# Reading a minibinder's interface with a DNA methyltransferase

The patch of DNA methyltransferase covered by this minibinder combined a greasy stretch of leucine, phenylalanine and proline with positively charged side chains and loops whose backbone was open to hydrogen bonding. The binder, a helical protein of 67 residues, laid its first helix across that surface, with further contacts from its third.

Target sequence: MALDYDRPTSDYYPTPQKAINSLFSVIDFKNLKEEGWVFAEPCRGEAEAIYRHFPEGSEYCELEEGKDYFSHEWENRPDIIITNPPFKLAMEFLEKSLKEADVCIYLLRLGFLESKKRREFHQKNPPTNLIVLSERPSFVAGGTDKTAYAWYVYDPKNRLGLSQPFYFV

Starting binder: NAERNREAVADAIELMYLKSDKDGDKELLRQLIARLKRHAEEYGPRGQVFRDQAAAAQRVLDEVEAQ

This is the structural model for those sequences.
Amino acid sequence: MALDYDRPTSDYYPTPQKAINSLFSVIDFKNLKEEGWVFAEPCRGEAEAIYRHFPEGSEYCELEEGKDYFSHEWENRPDIIITNPPFKLAMEFLEKSLKEADVCIYLLRLGFLESKKRREFHQKNPPTNLIVLSERPSFVAGGTDKTAYAWYVYDPKNRLGLSQPFYFV
Amino acid sequence: NAERNREAVADAIELMYLKSDKDGDKELLRQLIARLKRHAEEYGPRGQVFRDQAAAAQRVLDEVEAQ
Repeated sequence: MALDYDRPTSDYYPTPQKAINSLFSVIDFKNLKEEGWVFAEPCRGEAEAIYRHFPEGSEYCELEEGKDYFSHEWENRPDIIITNPPFKLAMEFLEKSLKEADVCIYLLRLGFLESKKRREFHQKNPPTNLIVLSERPSFVAGGTDKTAYAWYVYDPKNRLGLSQPFYFV
Repeated sequence: NAERNREAVADAIELMYLKSDKDGDKELLRQLIARLKRHAEEYGPRGQVFRDQAAAAQRVLDEVEAQ
């Protein structure tokens, strides 16, 4: 969701725990922590909805704390970035994250895929997996044309080892 | 298989783009359907995701043609 001075309520709505639990049902966070993966969050949020699940001391950015992601350099290169960015800046956040981490996982509306402006970006940087949080989308047989959210997973090195392109949780 | 998964996601993205296009480009939809069927054949039993996508793309084309 976009961050702006006229901020609709949805721009500040913390990531629902149901969405985070859905991510956990596909990706074994406990195992990643045990293996010592370095986590970072570019857009932490006041509620720390995602960040509170990271290893203690994980790096983050948060504009209201004076840590602007677009001018920030991580002290330790992350293995994995997980975040729910403002929608209007989602492509810019993601472009930076894809250069920084082996795995990027972004919570975005499925409408993120439909923009003509973003088409070239998606062709160059397709997600490796989508974890869809609602009814099946129209691009799968039997799907409906409903607005849905998904965790967009970018794992070009296949470090997560996910077996399916789509998960419907 | 990371390559199959990436291809499936890329094809889904193209379908969503073509579905949202106001002008409804029938030829691009036909080309996407052909590509999806080719991917399904290449991956054999593991290609079910592409067969499902091809069916979805065909429904979009049918809707555009019915207008």

In the starting complex, the binder's Val9, Ala12, Ile13 and Met16 formed a nonpolar stripe along helix 1, facing target residues that included Leu113, Pro127, Phe139 and Phe166. Every complex described here was modeled, and each binding outcome is a prediction from those models, with nothing measured. Each variant was built on the running best and compared with it, beginning with the starting design.

## Along helix 1

Mutating the binder's Ala10 to Phe brought a large predicted loss in binding. Alanine had only grazed the target's Pro126, and with phenylalanine the binder could not be placed reliably. The ring may have needed more room than was available, since a light contact does not imply an empty pocket.

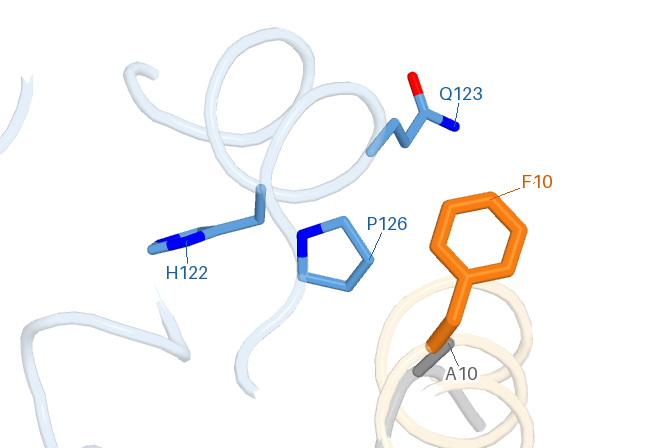
Ala10 to Phe beside the target's His122, Gln123 and Pro126, with the old side chain in gray, the new one in orange and target residues in blue. In every panel, a dashed line is a polar contact in that particular model; some don't hold up in repeat predictions, and the text doesn't count them.

With Tyr17 changed to Arg, the binder was predicted to bind far more weakly. Tyrosine had rested against the target's Lys116 and Arg119, whose long, positively charged side chains suit an aromatic ring. The variant had no dependable binding position, plausibly because it brought another positive charge to that pair.

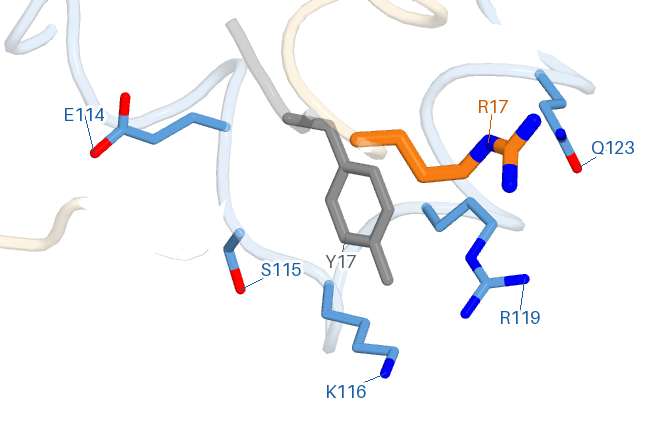
Tyr17 to Arg near the target's Lys116 and Arg119.

Predicted affinity decreased sharply when Asn5 to Ser was paired with Ala8 to Gly. The binder's Asn5 had hydrogen-bonded to the backbone of the target's Leu162, while Ala8 lay against the target's Pro165 and Phe166. Serine has less reach and glycine tends to loosen helices, so either could explain why the new complex was uncertain.

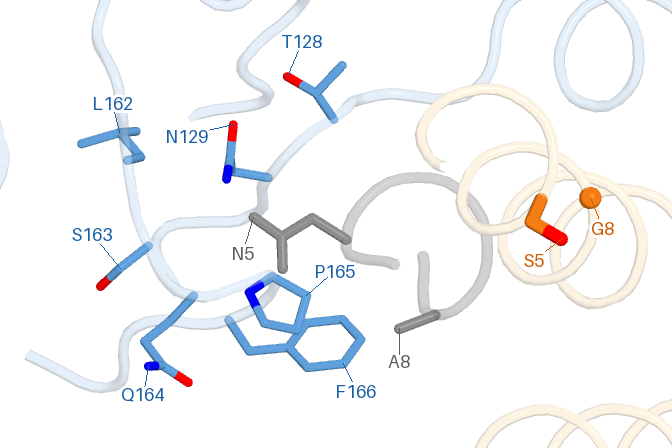
Asn5 to Ser and Ala8 to Gly, laid onto the earlier pose, with the target's Leu162, Pro165 and Phe166.

Met16 to Ile produced a large predicted loss. The binder's methionine had nestled among the target's Leu110, Leu113, Glu114 and Phe139, and no convincing arrangement emerged for its replacement. Isoleucine is also hydrophobic, but it is shorter and branches near the backbone, which probably made it a poor match for this site.

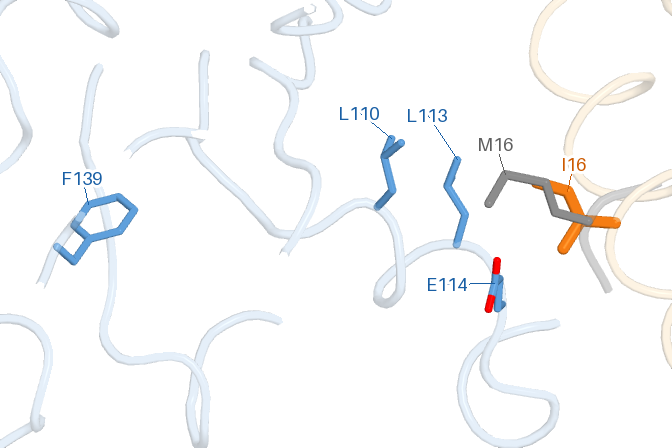
Met16 to Ile among the target's Leu110, Leu113, Glu114 and Phe139.

A variant combining Asn5 to Ser with Tyr17 to Met was predicted to bind much more weakly. It shortened the side chain that had reached the target's Leu162 backbone and removed the ring beside the target's Lys116 and Arg119. Its placement was unreliable, and the effects of the mutations could not be separated.

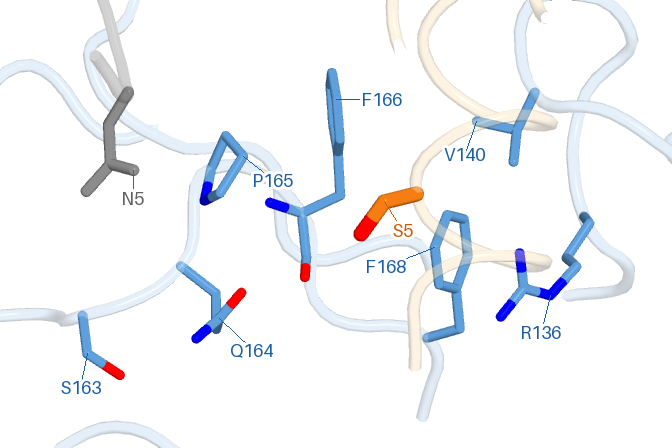
Asn5 to Ser, superimposed on the earlier pose, near the target's Ser163, Gln164 and Pro165.

Ile13 to Val together with Ser20 to Arg greatly decreased predicted affinity. The binder's Ile13 had touched the target's Leu113 and Pro127, and Ser20 had hydrogen-bonded to the backbone of the target's Glu114. The new contacts could not be trusted, but valine may have left a gap, or arginine may have been too large for serine's place.

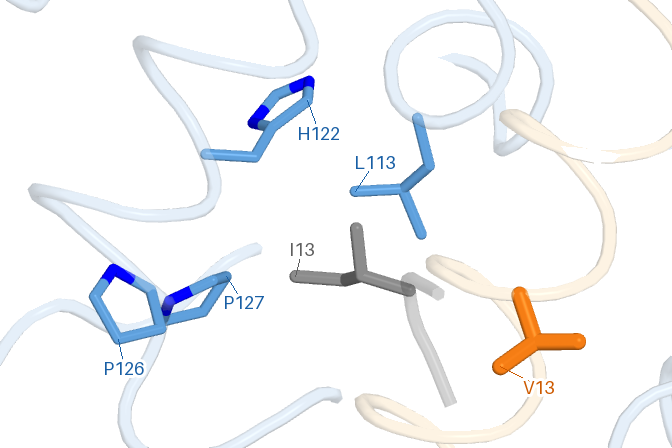
Ile13 to Val, laid onto the earlier pose, with the target's Leu113, His122 and Pro127.

## The tip of helix 1 and the face of helix 3

Ala2 to Leu together with Asp52 to Ala increased predicted affinity. The binder's Ala2 had met the target's Asn158, and the longer leucine also reached Thr128 and Pro156. On helix 3, Asp52 had brushed the target's Ala141, and alanine just as lightly brushed Val140. Elsewhere, the binder's Ile13 lost its contact with the target's Pro127.

Leucine's wider coverage could explain the gain, as could removing a charge from beside a nonpolar surface, but neither mutation was tried alone. Both were carried forward in the new running best.

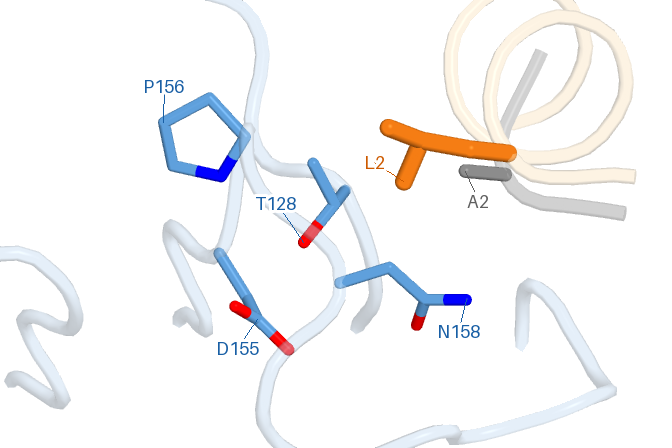
Ala2 to Leu beside the target's Thr128, Pro156 and Asn158.

## The middle and far end of helix 1

Changing Tyr17 to Trp and Ser20 to Asn led to a large predicted loss. In the running best, Tyr17 lay against the target's Lys116 and Arg119 and hydrogen-bonded to the latter. Tryptophan kept only the packing against Arg119. Binder position 20 made only glancing contact with the target's Glu114 before and after, so the ring swap seemed the likelier cause, though it was not isolated.

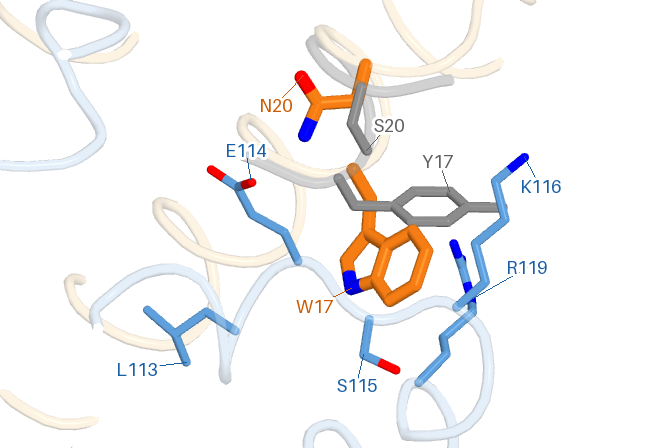
Tyr17 to Trp and Ser20 to Asn near the target's Glu114, Lys116 and Arg119.

The binder carrying Ile13 to Val and Phe50 to Leu was predicted to bind far more weakly. Ile13 had been sitting against the target's Leu113 and His122, and Phe50, on helix 3, against the target's Phe166. Both mutations trimmed hydrophobic side chains, and looser packing may be why no clear binding mode emerged.

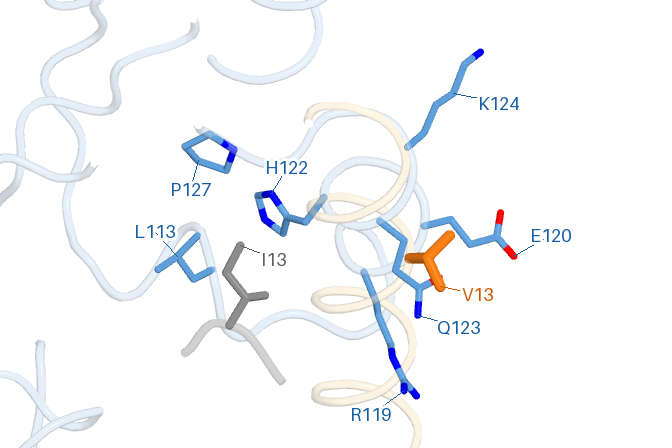
Ile13 to Val, overlaid on the earlier pose, among the target's Leu113, His122 and Pro127.

Pairing Ile13 to Val with Glu14 to His also caused a steep decrease in predicted affinity. The binder's Glu14 had formed a salt bridge with the target's Arg119, which histidine cannot reproduce, and the resulting complex was poorly defined. Every variant containing Val13 fared badly, which suggested a preference for isoleucine, although each carried a second mutation.

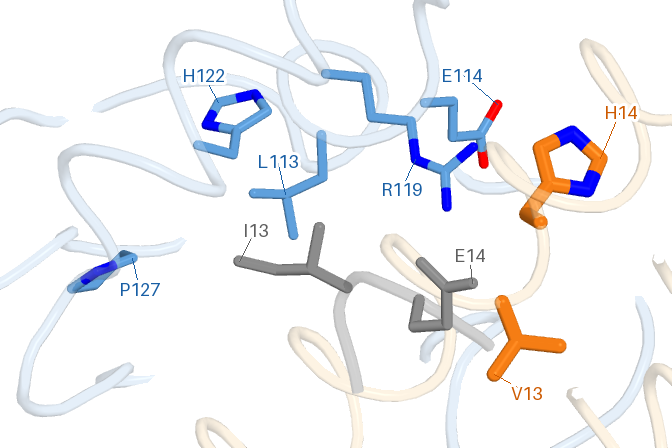
Ile13 to Val and Glu14 to His, laid onto the earlier pose, with the target's Leu113, Arg119 and His122.

For Met16 to Phe, the result was a large predicted loss. Methionine had still been lodged among the target's Leu110, Leu113, Glu114 and Phe139, whereas the variant found no reliable position. With both a branched side chain and a rigid ring disfavored, the site appeared to need methionine's slim, flexible shape.

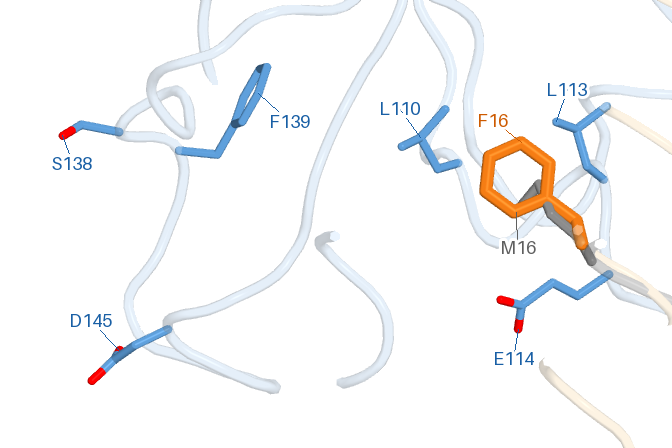
Met16 to Phe among the target's Leu110, Leu113, Glu114 and Phe139.

With Ala12 changed to Val, the binder was predicted to bind more tightly. Alanine had touched the target's Phe139 and Phe166, while valine in this model packed only against Phe166. Contacts also shifted along the helix: the binder's Ala10 settled against the target's Pro126, Ile13 regained the target's Pro127, and Glu14 added a hydrogen bond to the target's Gln123. Meanwhile, the binder's Leu2 and Met16 lost touch with the target's Thr128 and Glu114, respectively.

Valine's own contacts did not explain the gain, but its extra bulk may have seated the helix a little differently. This variant became the running best.

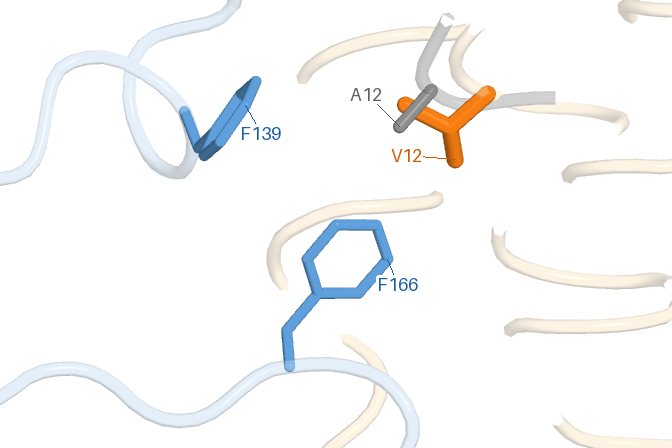
Ala12 to Val beside the target's Phe139 and Phe166.

Predicted affinity fell steeply with Glu14 to Arg and Leu18 to Tyr. The binder's Glu14 had held the target's Arg119 and Gln123, while Leu18 only skimmed that arginine. The binder now sat in a different pose, with neither new side chain in consistent contact with the target. Turning a salt bridge into a repulsion was a likely cause, though tyrosine may have contributed.

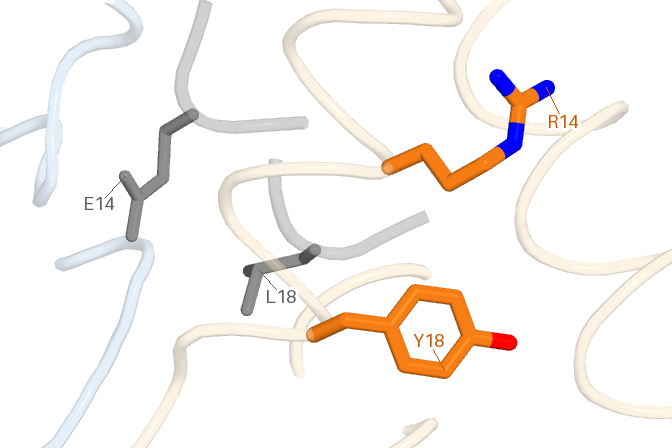
Glu14 to Arg and Leu18 to Tyr, with the old binder laid onto the new pose and no target residue close enough to be drawn.

## Around the target's Gln164, Pro165 and Phe166

The binder's Val9 to His mutation gave a large predicted loss. Valine had fitted against the target's Pro127, Pro165 and Phe166, and the variant could not be positioned with any certainty. A larger, polar ring probably suited these nonpolar neighbors poorly, since burying its nitrogens without hydrogen-bond partners is costly.

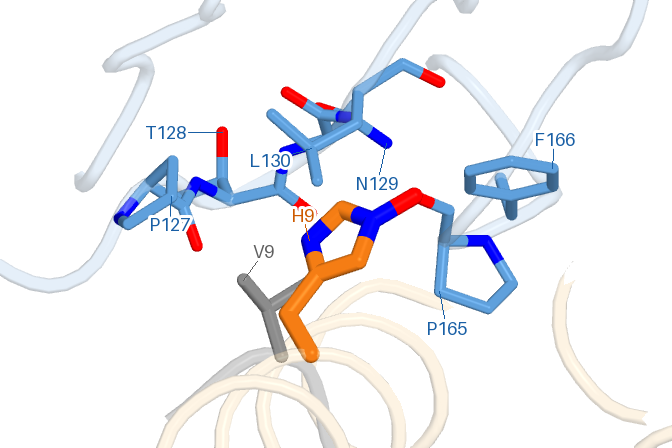
Val9 to His among the target's Pro127, Pro165 and Phe166.

On the binder's helix 2, Tyr43 to Ile sharply decreased predicted affinity. Tyrosine had leaned on the target's Pro165, and without it the modeled complex was unreliable. Aromatic rings pack well against proline, and isoleucine may have lacked both the flat face and the reach.

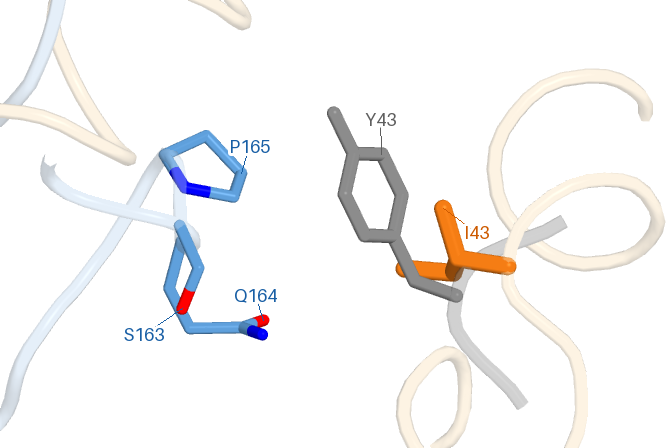
Tyr43 to Ile, superimposed on the earlier pose, near the target's Gln164 and Pro165.

The variant with Arg46 changed to Gln was predicted to bind much more weakly. This arginine, in a binder loop, had lain against the target's Gln164. Glutamine is shorter and uncharged, so it might have weakened that contact or unsettled the loop, but there was no trustworthy structure to tell which.

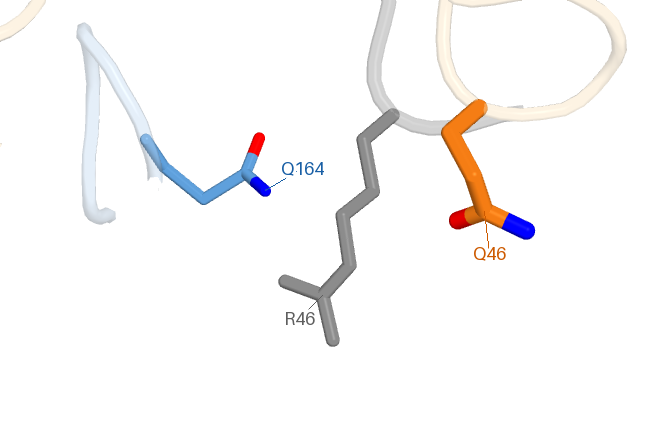
Arg46 to Gln, laid onto the earlier pose, beside the target's Gln164.

## Beside the target's Gly142 and Arg119

Ala56 to Ser, on the binder's helix 3, brought a predicted gain. In the running best, alanine had rested against the target's Gly142. Serine kept that contact and added a hydrogen bond to the glycine's backbone. Glycine leaves its backbone accessible, so a small hydroxyl could plausibly engage it without disturbing the packing. The mutation joined the running best.

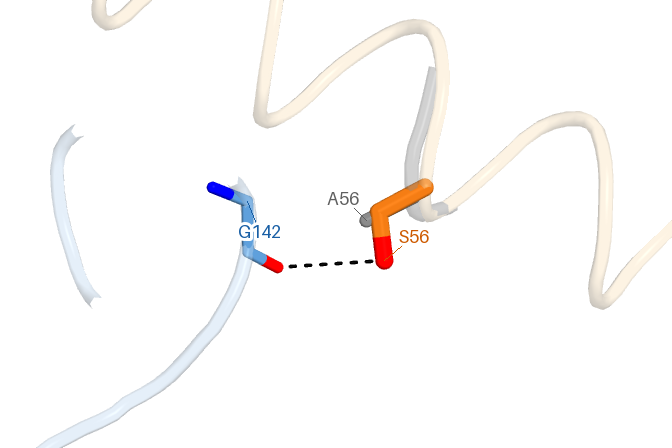
Ala56 to Ser beside the target's Gly142.

Mutating Leu18 to Glu greatly decreased predicted affinity. The binder's leucine had only just reached the target's Arg119, and although glutamate might seem a natural partner for arginine, the variant had no well-defined pose. So faint a contact did not explain the loss, and Leu18 was retained.

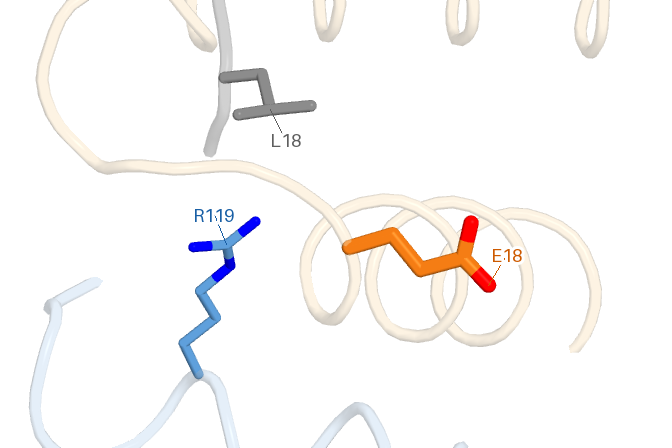
Leu18 to Glu, overlaid on the earlier pose, near the target's Arg119.

## The interface as a whole

The best design overall carried Ala2 to Leu, Ala12 to Val, Asp52 to Ala and Ala56 to Ser. It was predicted to bind far more tightly than the starting design, and its interface was modeled with confidence.

Final binder: NLERNREAVADVIELMYLKSDKDGDKELLRQLIARLKRHAEEYGPRGQVFRAQAASAQRVLDEVEAQ

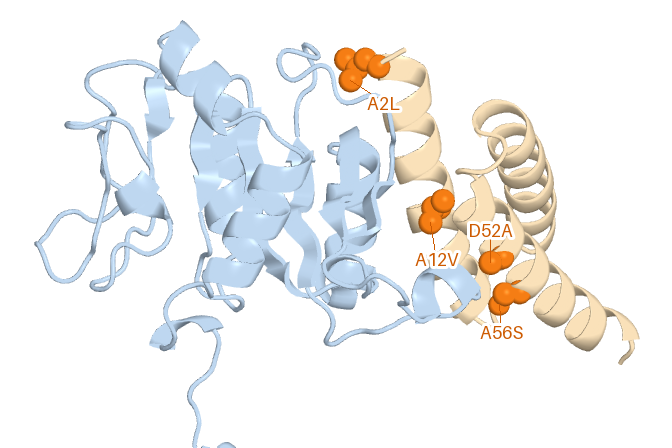
The final complex, with the target in pale blue, the binder in pale orange and side chains that differ from the start as orange spheres.

For this target, the predictions favored a closely fitted hydrophobic stripe on helix 1. That meant valine at binder position 9 against the target's Pro127, Pro165 and Phe166, valine at 12 and flexible methionine at 16 by the target's Phe139, and a small alanine at 10. Around the stripe, they favored tyrosine at 17 against the target's Lys116 and Arg119, tyrosine at 43 on its Pro165, arginine at 46 on its Gln164, and a small hydrogen-bond donor at 56 for its Gly142 backbone.

Other preferences rested on paired mutations and were less certain: leucine at binder position 2 with alanine at 52, asparagine at 5 to reach the target's backbone, isoleucine at 13, phenylalanine at 50, and a negative charge at 14 facing the target's Arg119.

The predictions argued against positive charge beside that arginine, a bulky ring at binder position 10, a polar ring at 9, branching or a ring at 16, and glutamate at 18. They favored modest additions that left the existing hydrophobic fit and the salt bridge in place.